# Side-chain swaps in a minibinder against a DUF2384 protein

A phenylalanine on a strand was the most distinctive residue of this site, its aromatic ring offering a nonpolar surface to a binder. The target was a DUF2384 domain-containing protein from Arthrobacter terrae, possibly just one domain of it, and the binder was a 65-residue minibinder. Every structure and every effect on binding described here was computed, not measured.

Target sequence: MAVEGAAEGDSAAPEYDAAGADRVGIDRDGLQLHTRFLTHTEAQTVGAIAERTNIVAGSLGGSAELARLMDVSSSQPPRWISGEETPDPENQRILIDLDYVLARANLLWPPKVALEWLNGPNSYLDGGRPIDVVKMRGPSQVIEALDAEMSGSFS

Starting binder: SNRELAENITAEDIREFLKTPNVEVVPSADPDKVILRVTLKEGGKEDLLIIELYKKDFEKIKAEL

Predicted structure:
Amino acid sequence: MAVEGAAEGDSAAPEYDAAGADRVGIDRDGLQLHTRFLTHTEAQTVGAIAERTNIVAGSLGGSAELARLMDVSSSQPPRWISGEETPDPENQRILIDLDYVLARANLLWPPKVALEWLNGPNSYLDGGRPIDVVKMRGPSQVIEALDAEMSGSFS
Amino acid sequence: SNRELAENITAEDIREFLKTPNVEVVPSADPDKVILRVTLKEGGKEDLLIIELYKKDFEKIKAEL
Repeated sequence: MAVEGAAEGDSAAPEYDAAGADRVGIDRDGLQLHTRFLTHTEAQTVGAIAERTNIVAGSLGGSAELARLMDVSSSQPPRWISGEETPDPENQRILIDLDYVLARANLLWPPKVALEWLNGPNSYLDGGRPIDVVKMRGPSQVIEALDAEMSGSFS
Repeated sequence: SNRELAENITAEDIREFLKTPNVEVVPSADPDKVILRVTLKEGGKEDLLIIELYKKDFEKIKAEL
């Protein structure tokens, strides 16, 4: 579904063609709609992604915080949550890894502090930011850095 | 079919959905819009139709219920 070709509608007014999911530019009694149809199987996948995105966003203080952390458009996490858009595979993997990391980080810190920690340089990671390590190498070294924080012995 | 319905959604269809428990209203990233998540049953399975529309249009549709 996702993309529509010609946007011109079949409506009676001076309407734009709406040959795909979208209808555009009806300004009398018509509707401007954007639609996405998902089969049963697609809906299950989209639902799982939406739930994970919502959980991860909440663990960071909201969708805007998640978007900044992932370096994606601020509109994307809400669209992932609503099911309007499916994240690409790389962002899906990052969401999975963040879910894992944040489950542990939130034992230490409220969302705002966890977000700051993920964005800040970290001596256990040789000055790298935990978020960059998650993106490039996965969660393992970040979990190790968190375990060091929990012990109170290292940073 | 559910796909044909989804491709030809009208204000009347939305009004009918709103009379059922199978619709969830959720926020859109656009503050002027709203998202409707409509569960559509077919052959013992549940398809999902996601509709984004302006809040003004949604309120007009609701007023006609």

That phenylalanine, the target's F37, lay against N2, R3 and A6 of the binder's first helix. The binder's third strand paired with the target's strand, with backbone hydrogen bonds from L48, I50 and E52 to target L38, R36 and H34, respectively. The binder's first two strands reached a second patch around target S82 and E84.

Each trial made a swap in the parent, meaning the best design up to that point, and was compared with it.

## Trial 1: R3I

R3I was predicted to bind worse. In the first helix, isoleucine rested on target F37 as arginine had, but elsewhere binder A29 lost target P78 and binder I35 lost target S82. Isoleucine branches close to the backbone and tends to suit helices less well, which may have contributed. The parent stayed.

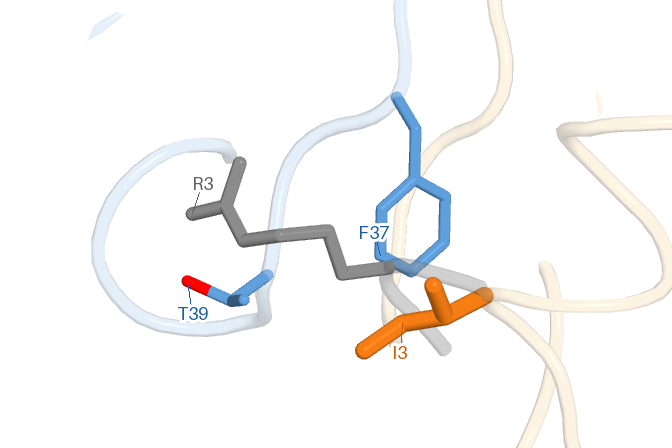
R3I beside target F37 and T39, with the old side chain in gray, the new one in orange and target residues in blue. The close-ups each come from a single predicted structure, whose polar contacts are dashed; the text counts only contacts that most of the models share.

## Trial 2: K60R

Predicted binding was about the same with K60R. The lysine, in the third helix, had no steady contact with the target, and arginine only grazed target L31, while binder I35 lost target S82. Exchanging positive side chains at the fringe seemed to offer little, and the swap was not kept.

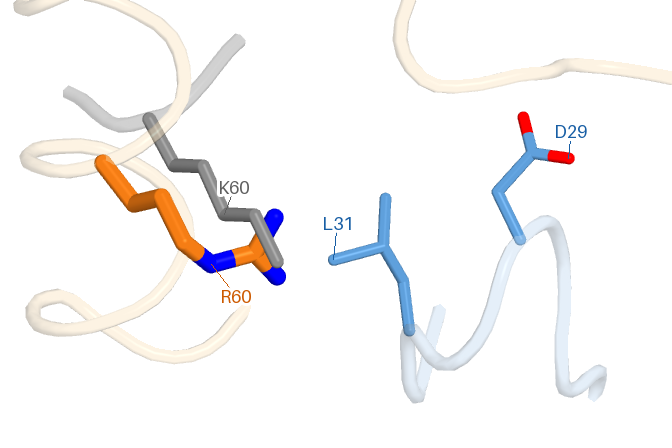
K60R with target D29 and L31.

## Trial 3: L40T

The L40T variant was predicted to bind worse and was dropped. Both residues, on the second strand, only brushed target F37, yet the binder shifted on the target. Binder A6 gained a backbone hydrogen bond to target T35, and binder I14 and V26 met target L33 and I55. However, binder A29 left target P78, and binder I35 and R37 lost their hold on S82. Leucine may have supported the binder's own fold in a way the smaller, polar threonine could not.

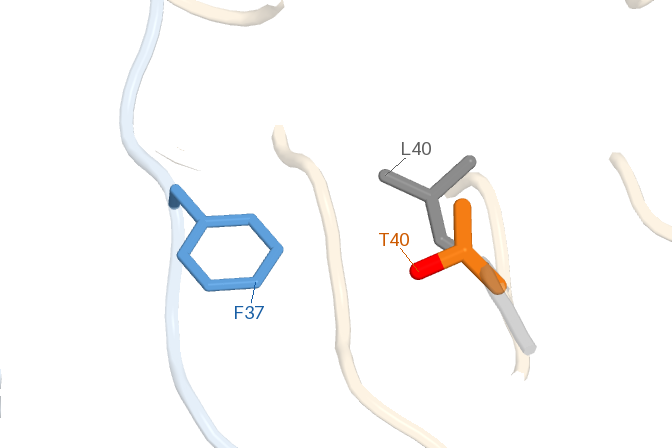
L40T near target F37, with the old binder laid onto the new pose.

## Trial 4: N2L

With N2L, the design was predicted to bind far worse. The asparagine had lain against target F37 at the start of the first helix, and the variant could not be placed reliably on the target. Leucine would seem a natural partner for an aromatic ring, and there were no dependable new contacts to explain the result. The parent kept N2.

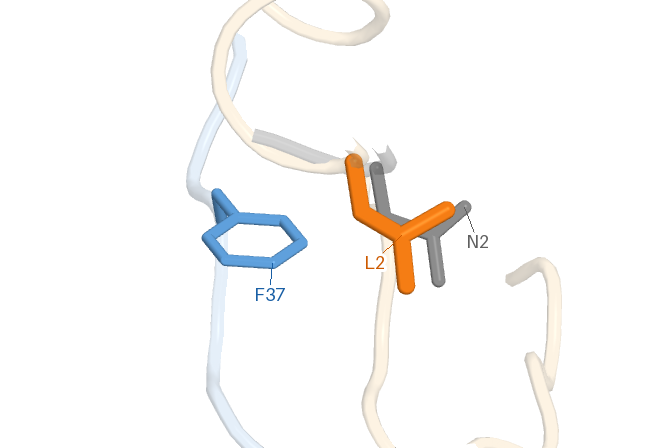
N2L near target F37, with the variant laid onto the earlier design's pose.

## Trial 5: E52N

E52N was predicted to bind better. On the third strand, the glutamate had held its negative charge close to that of target E84. Asparagine kept the backbone bond to target H34, packed against that residue and hydrogen-bonded to E84. Replacing a repulsion with a hydrogen bond was the likely benefit.

Binder E46 also gained a backbone bond to target H40, and binder L49 and I50 settled against target T35 and R36. The contacts of binder A29 with P78 and binder I35 with S82 were lost. This variant became the parent.

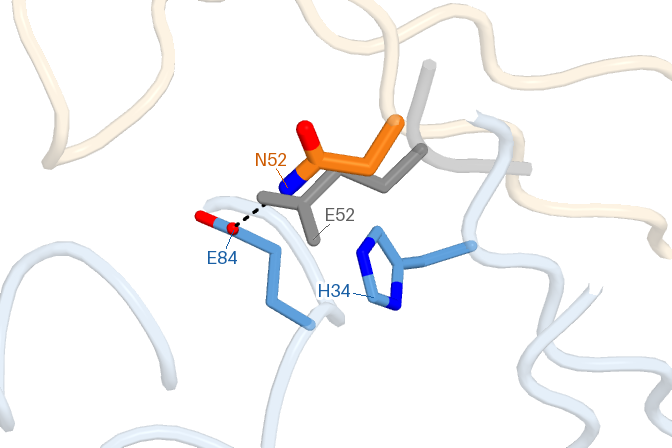
E52N with target H34 and E84.

## Trial 6: I35V

Predicted binding improved with I35V, which was carried forward. Valine, one carbon smaller, lay against target E84 from the second strand just as isoleucine had. The bond from binder E46 to target H40 disappeared, as did the packing of binder I50 on target R36. These contacts did not explain the gain, though a smaller side chain may have fitted more easily.

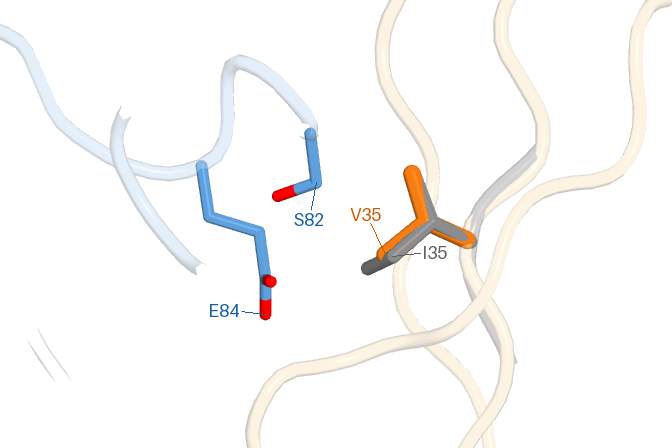
I35V with target S82 and E84.

## Trial 7: R3M

R3M left predicted binding essentially unchanged. In this parent, the arginine touched target F37 and sat near the like-charged target R23. Methionine kept the ring contact without the charge, and binder I61 met target L31. Removing this repulsion brought no evident benefit, so the parent stayed.

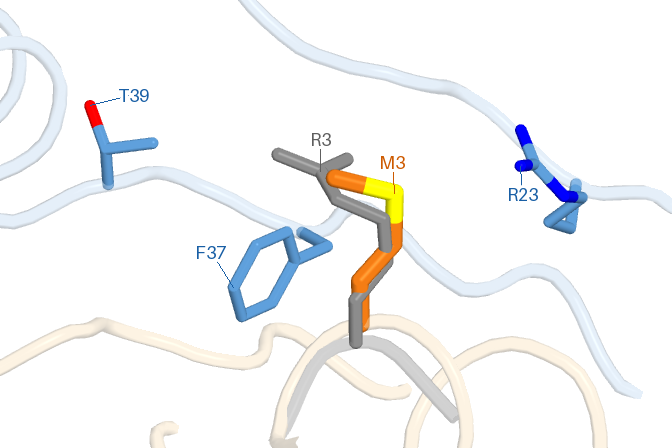
R3M with target R23, F37 and T39.

## Trial 8: L48Y

Tyrosine in place of leucine, L48Y, was predicted to bind worse. It preserved the third strand's backbone bond to target L38 and the packing against L38 and A43, while binder I50 traded target G83 for R36. The larger ring with its polar hydroxyl may have suited this nonpolar spot less well. Leucine was retained.

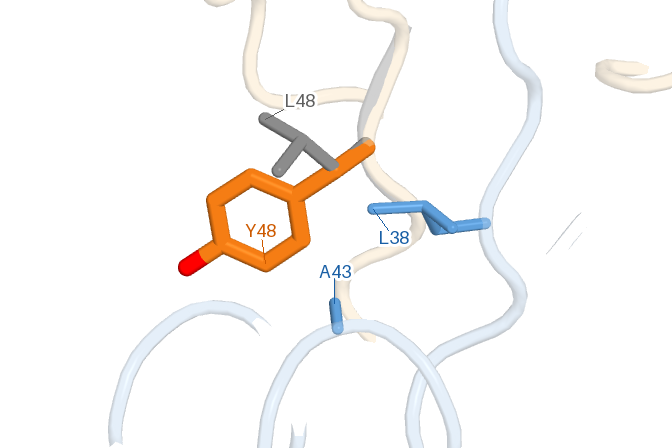
L48Y with target L38 and A43.

## Trial 9: E46Q

E46Q was predicted to bind about as well as the parent. The third-strand glutamate had only skimmed target H40 and A43, and glutamine skimmed H40 alone, while binder I50 regained target R36. Charge apparently mattered little at so loose a contact, and the swap was set aside.

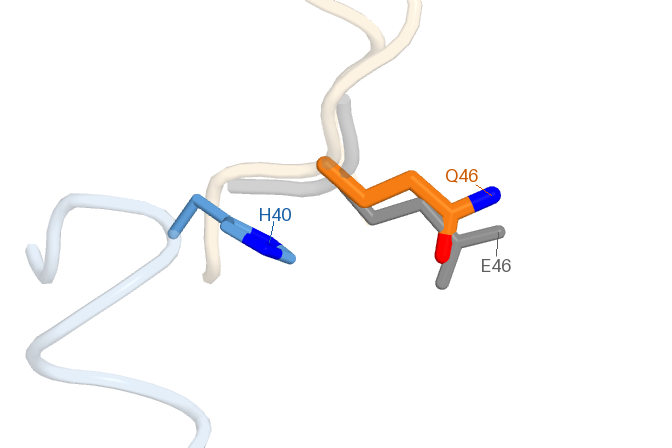
E46Q beside target H40.

## Trial 10: A6H

No real change in predicted binding followed A6H. From the first helix, histidine kept alanine's contact with target F37 and also reached target T35, packing against it and forming a hydrogen bond. The cost of taking polar groups out of water may have offset these additions. Alanine stayed.

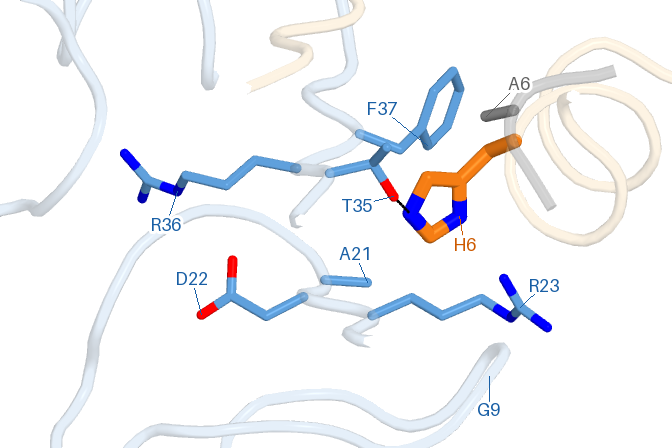
A6H with nearby target residues, including R23, T35, R36 and F37.

## Trial 11: V26F

The V26F variant was predicted to bind better and became the parent. From the first strand, valine had touched only target S82, whereas phenylalanine covered I81 as well. Binder I50 also gained target R36 and E84. Binder S28 and A29 lost hydrogen bonds to E84, and A29 left target R79. Broader nonpolar packing at this helix end plausibly outweighed those losses.

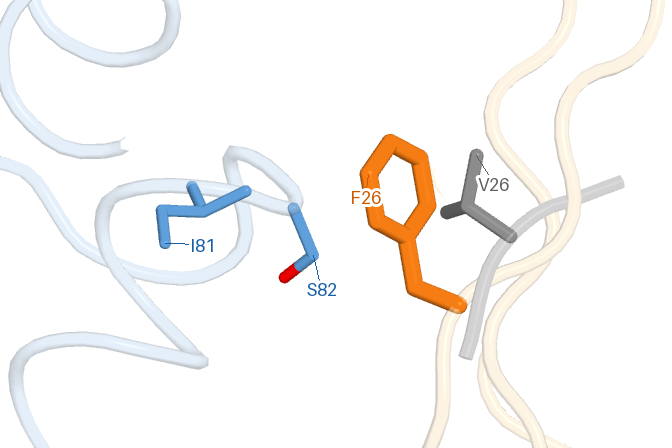
V26F with target I81 and S82.

## Trial 12: V35R

V35R was predicted to bind far worse and was discarded. Valine had rested against target E84, and with arginine no trustworthy arrangement of the complex emerged. An opposite charge might have been expected to help. Together with the gain from I35V, the result instead suggested limited room at this second-strand position.

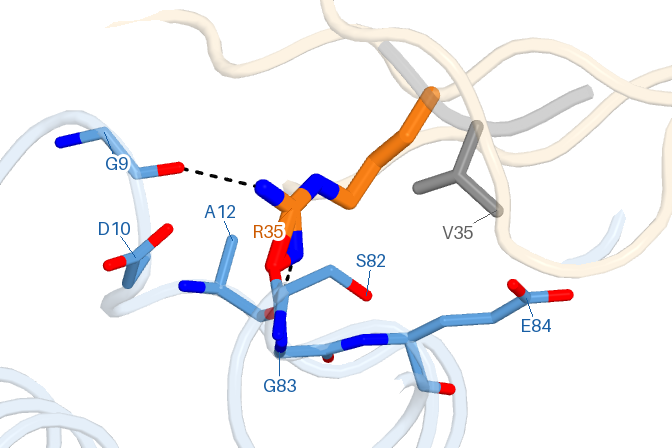
V35R with nearby target residues, including S82, G83 and E84.

## Trial 13: K45E

Reversing a charge with K45E made little difference to predicted binding. Lysine and glutamate both leaned on target H40 from the third strand, so the contact probably depended little on the sign of the charge. The parent was unchanged.

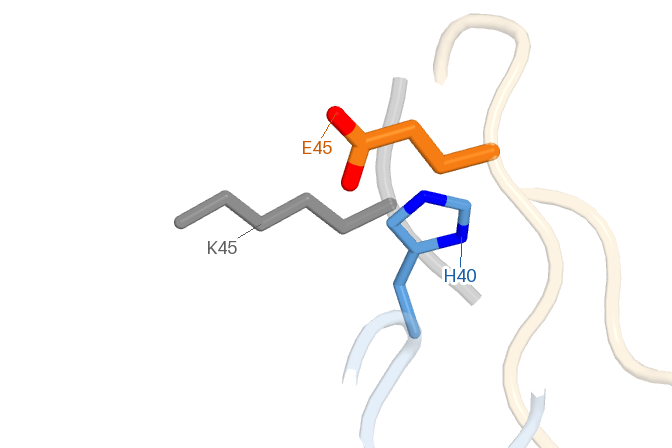
K45E beside target H40.

## Trial 14: R3L

R3L was predicted to bind much like the parent and was not adopted. Leucine touched target F37, as every residue tried here had. Only isoleucine had fared worse, consistent with a penalty for branching near the helix backbone, although it was tested in an earlier parent.

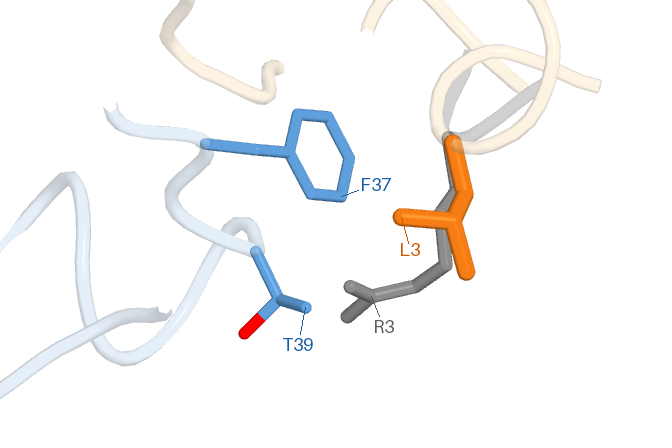
R3L with target F37 and T39.

## Trial 15: L49F

Predicted binding held level with L49F. On the third strand, leucine had packed against target T35. Phenylalanine reached F37 too, and binder N52 regained its packing on target H34. The added contacts did not explain the flat result, and leucine stayed.

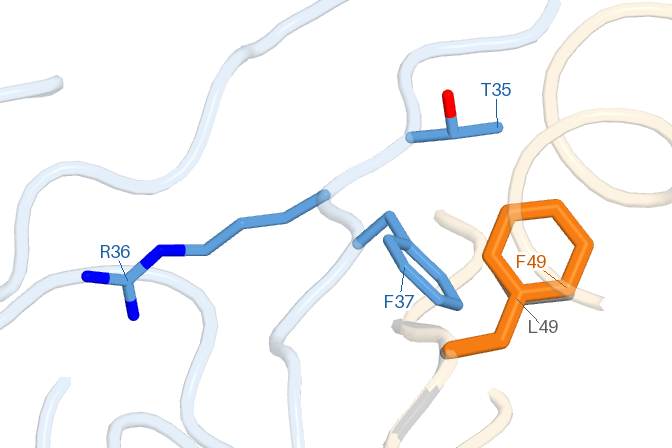
L49F with target T35, R36 and F37.

## Trial 16: L53I

L53I neither raised nor lowered predicted binding appreciably. The third-strand leucine had packed against target L33, while isoleucine only brushed L31 and Q32. Binder A11 gained a contact with target D29, which may have compensated. The swap was not kept.

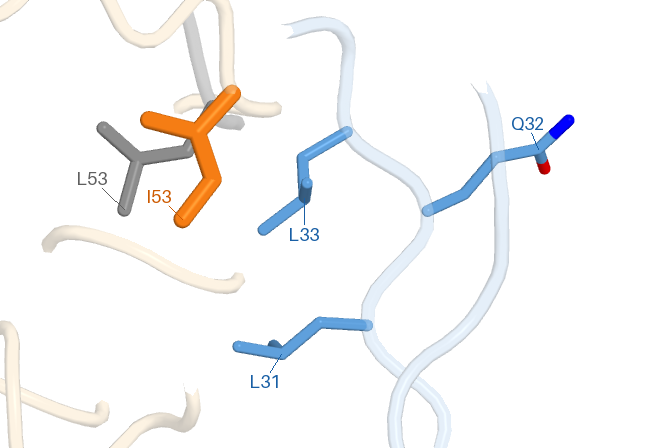
L53I with target L31, Q32 and L33.

## The final design

The best design carried E52N+I35V+V26F. It was predicted to bind far better than the starting binder, and its interface was modelled with confidence.

Final binder: SNRELAENITAEDIREFLKTPNVEVFPSADPDKVVLRVTLKEGGKEDLLIINLYKKDFEKIKAEL

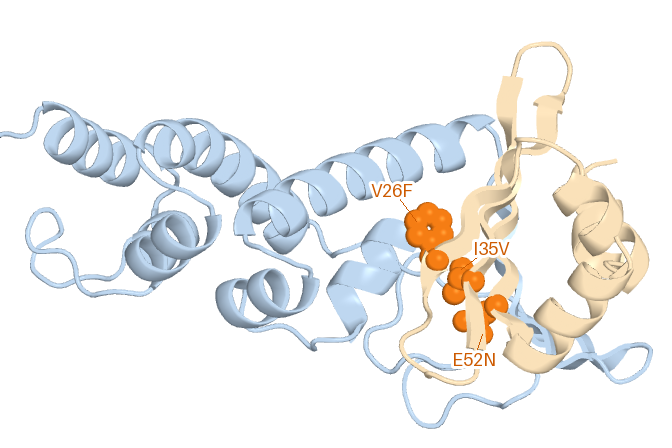
The whole final complex, with the target in pale blue, the binder in pale orange and the side chains that differ from the start as orange spheres.

## What this target wants from a binder

The modelled interface rested on a binder strand whose positions 48, 50 and 52 paired with the backbone of target L38, R36 and H34. The first helix and binder D47 covered target F37, and binder R37 hydrogen-bonded to the backbone of target I81.

The predictions favored changes around target I81 to E84: a neutral hydrogen-bonding side chain at binder position 52, a compact nonpolar one at 35 and an aromatic ring at 26. They also favored keeping asparagine at 2 and leucine at 40 and 48. Swaps at 6, 45, 46, 49, 53 and 60 made little difference, even when they added contacts, and position 3 accepted arginine, methionine or leucine.

The predictions argued against a negative charge at 52, arginine at 35, tyrosine at 48, threonine at 40, isoleucine at 3 and leucine at 2.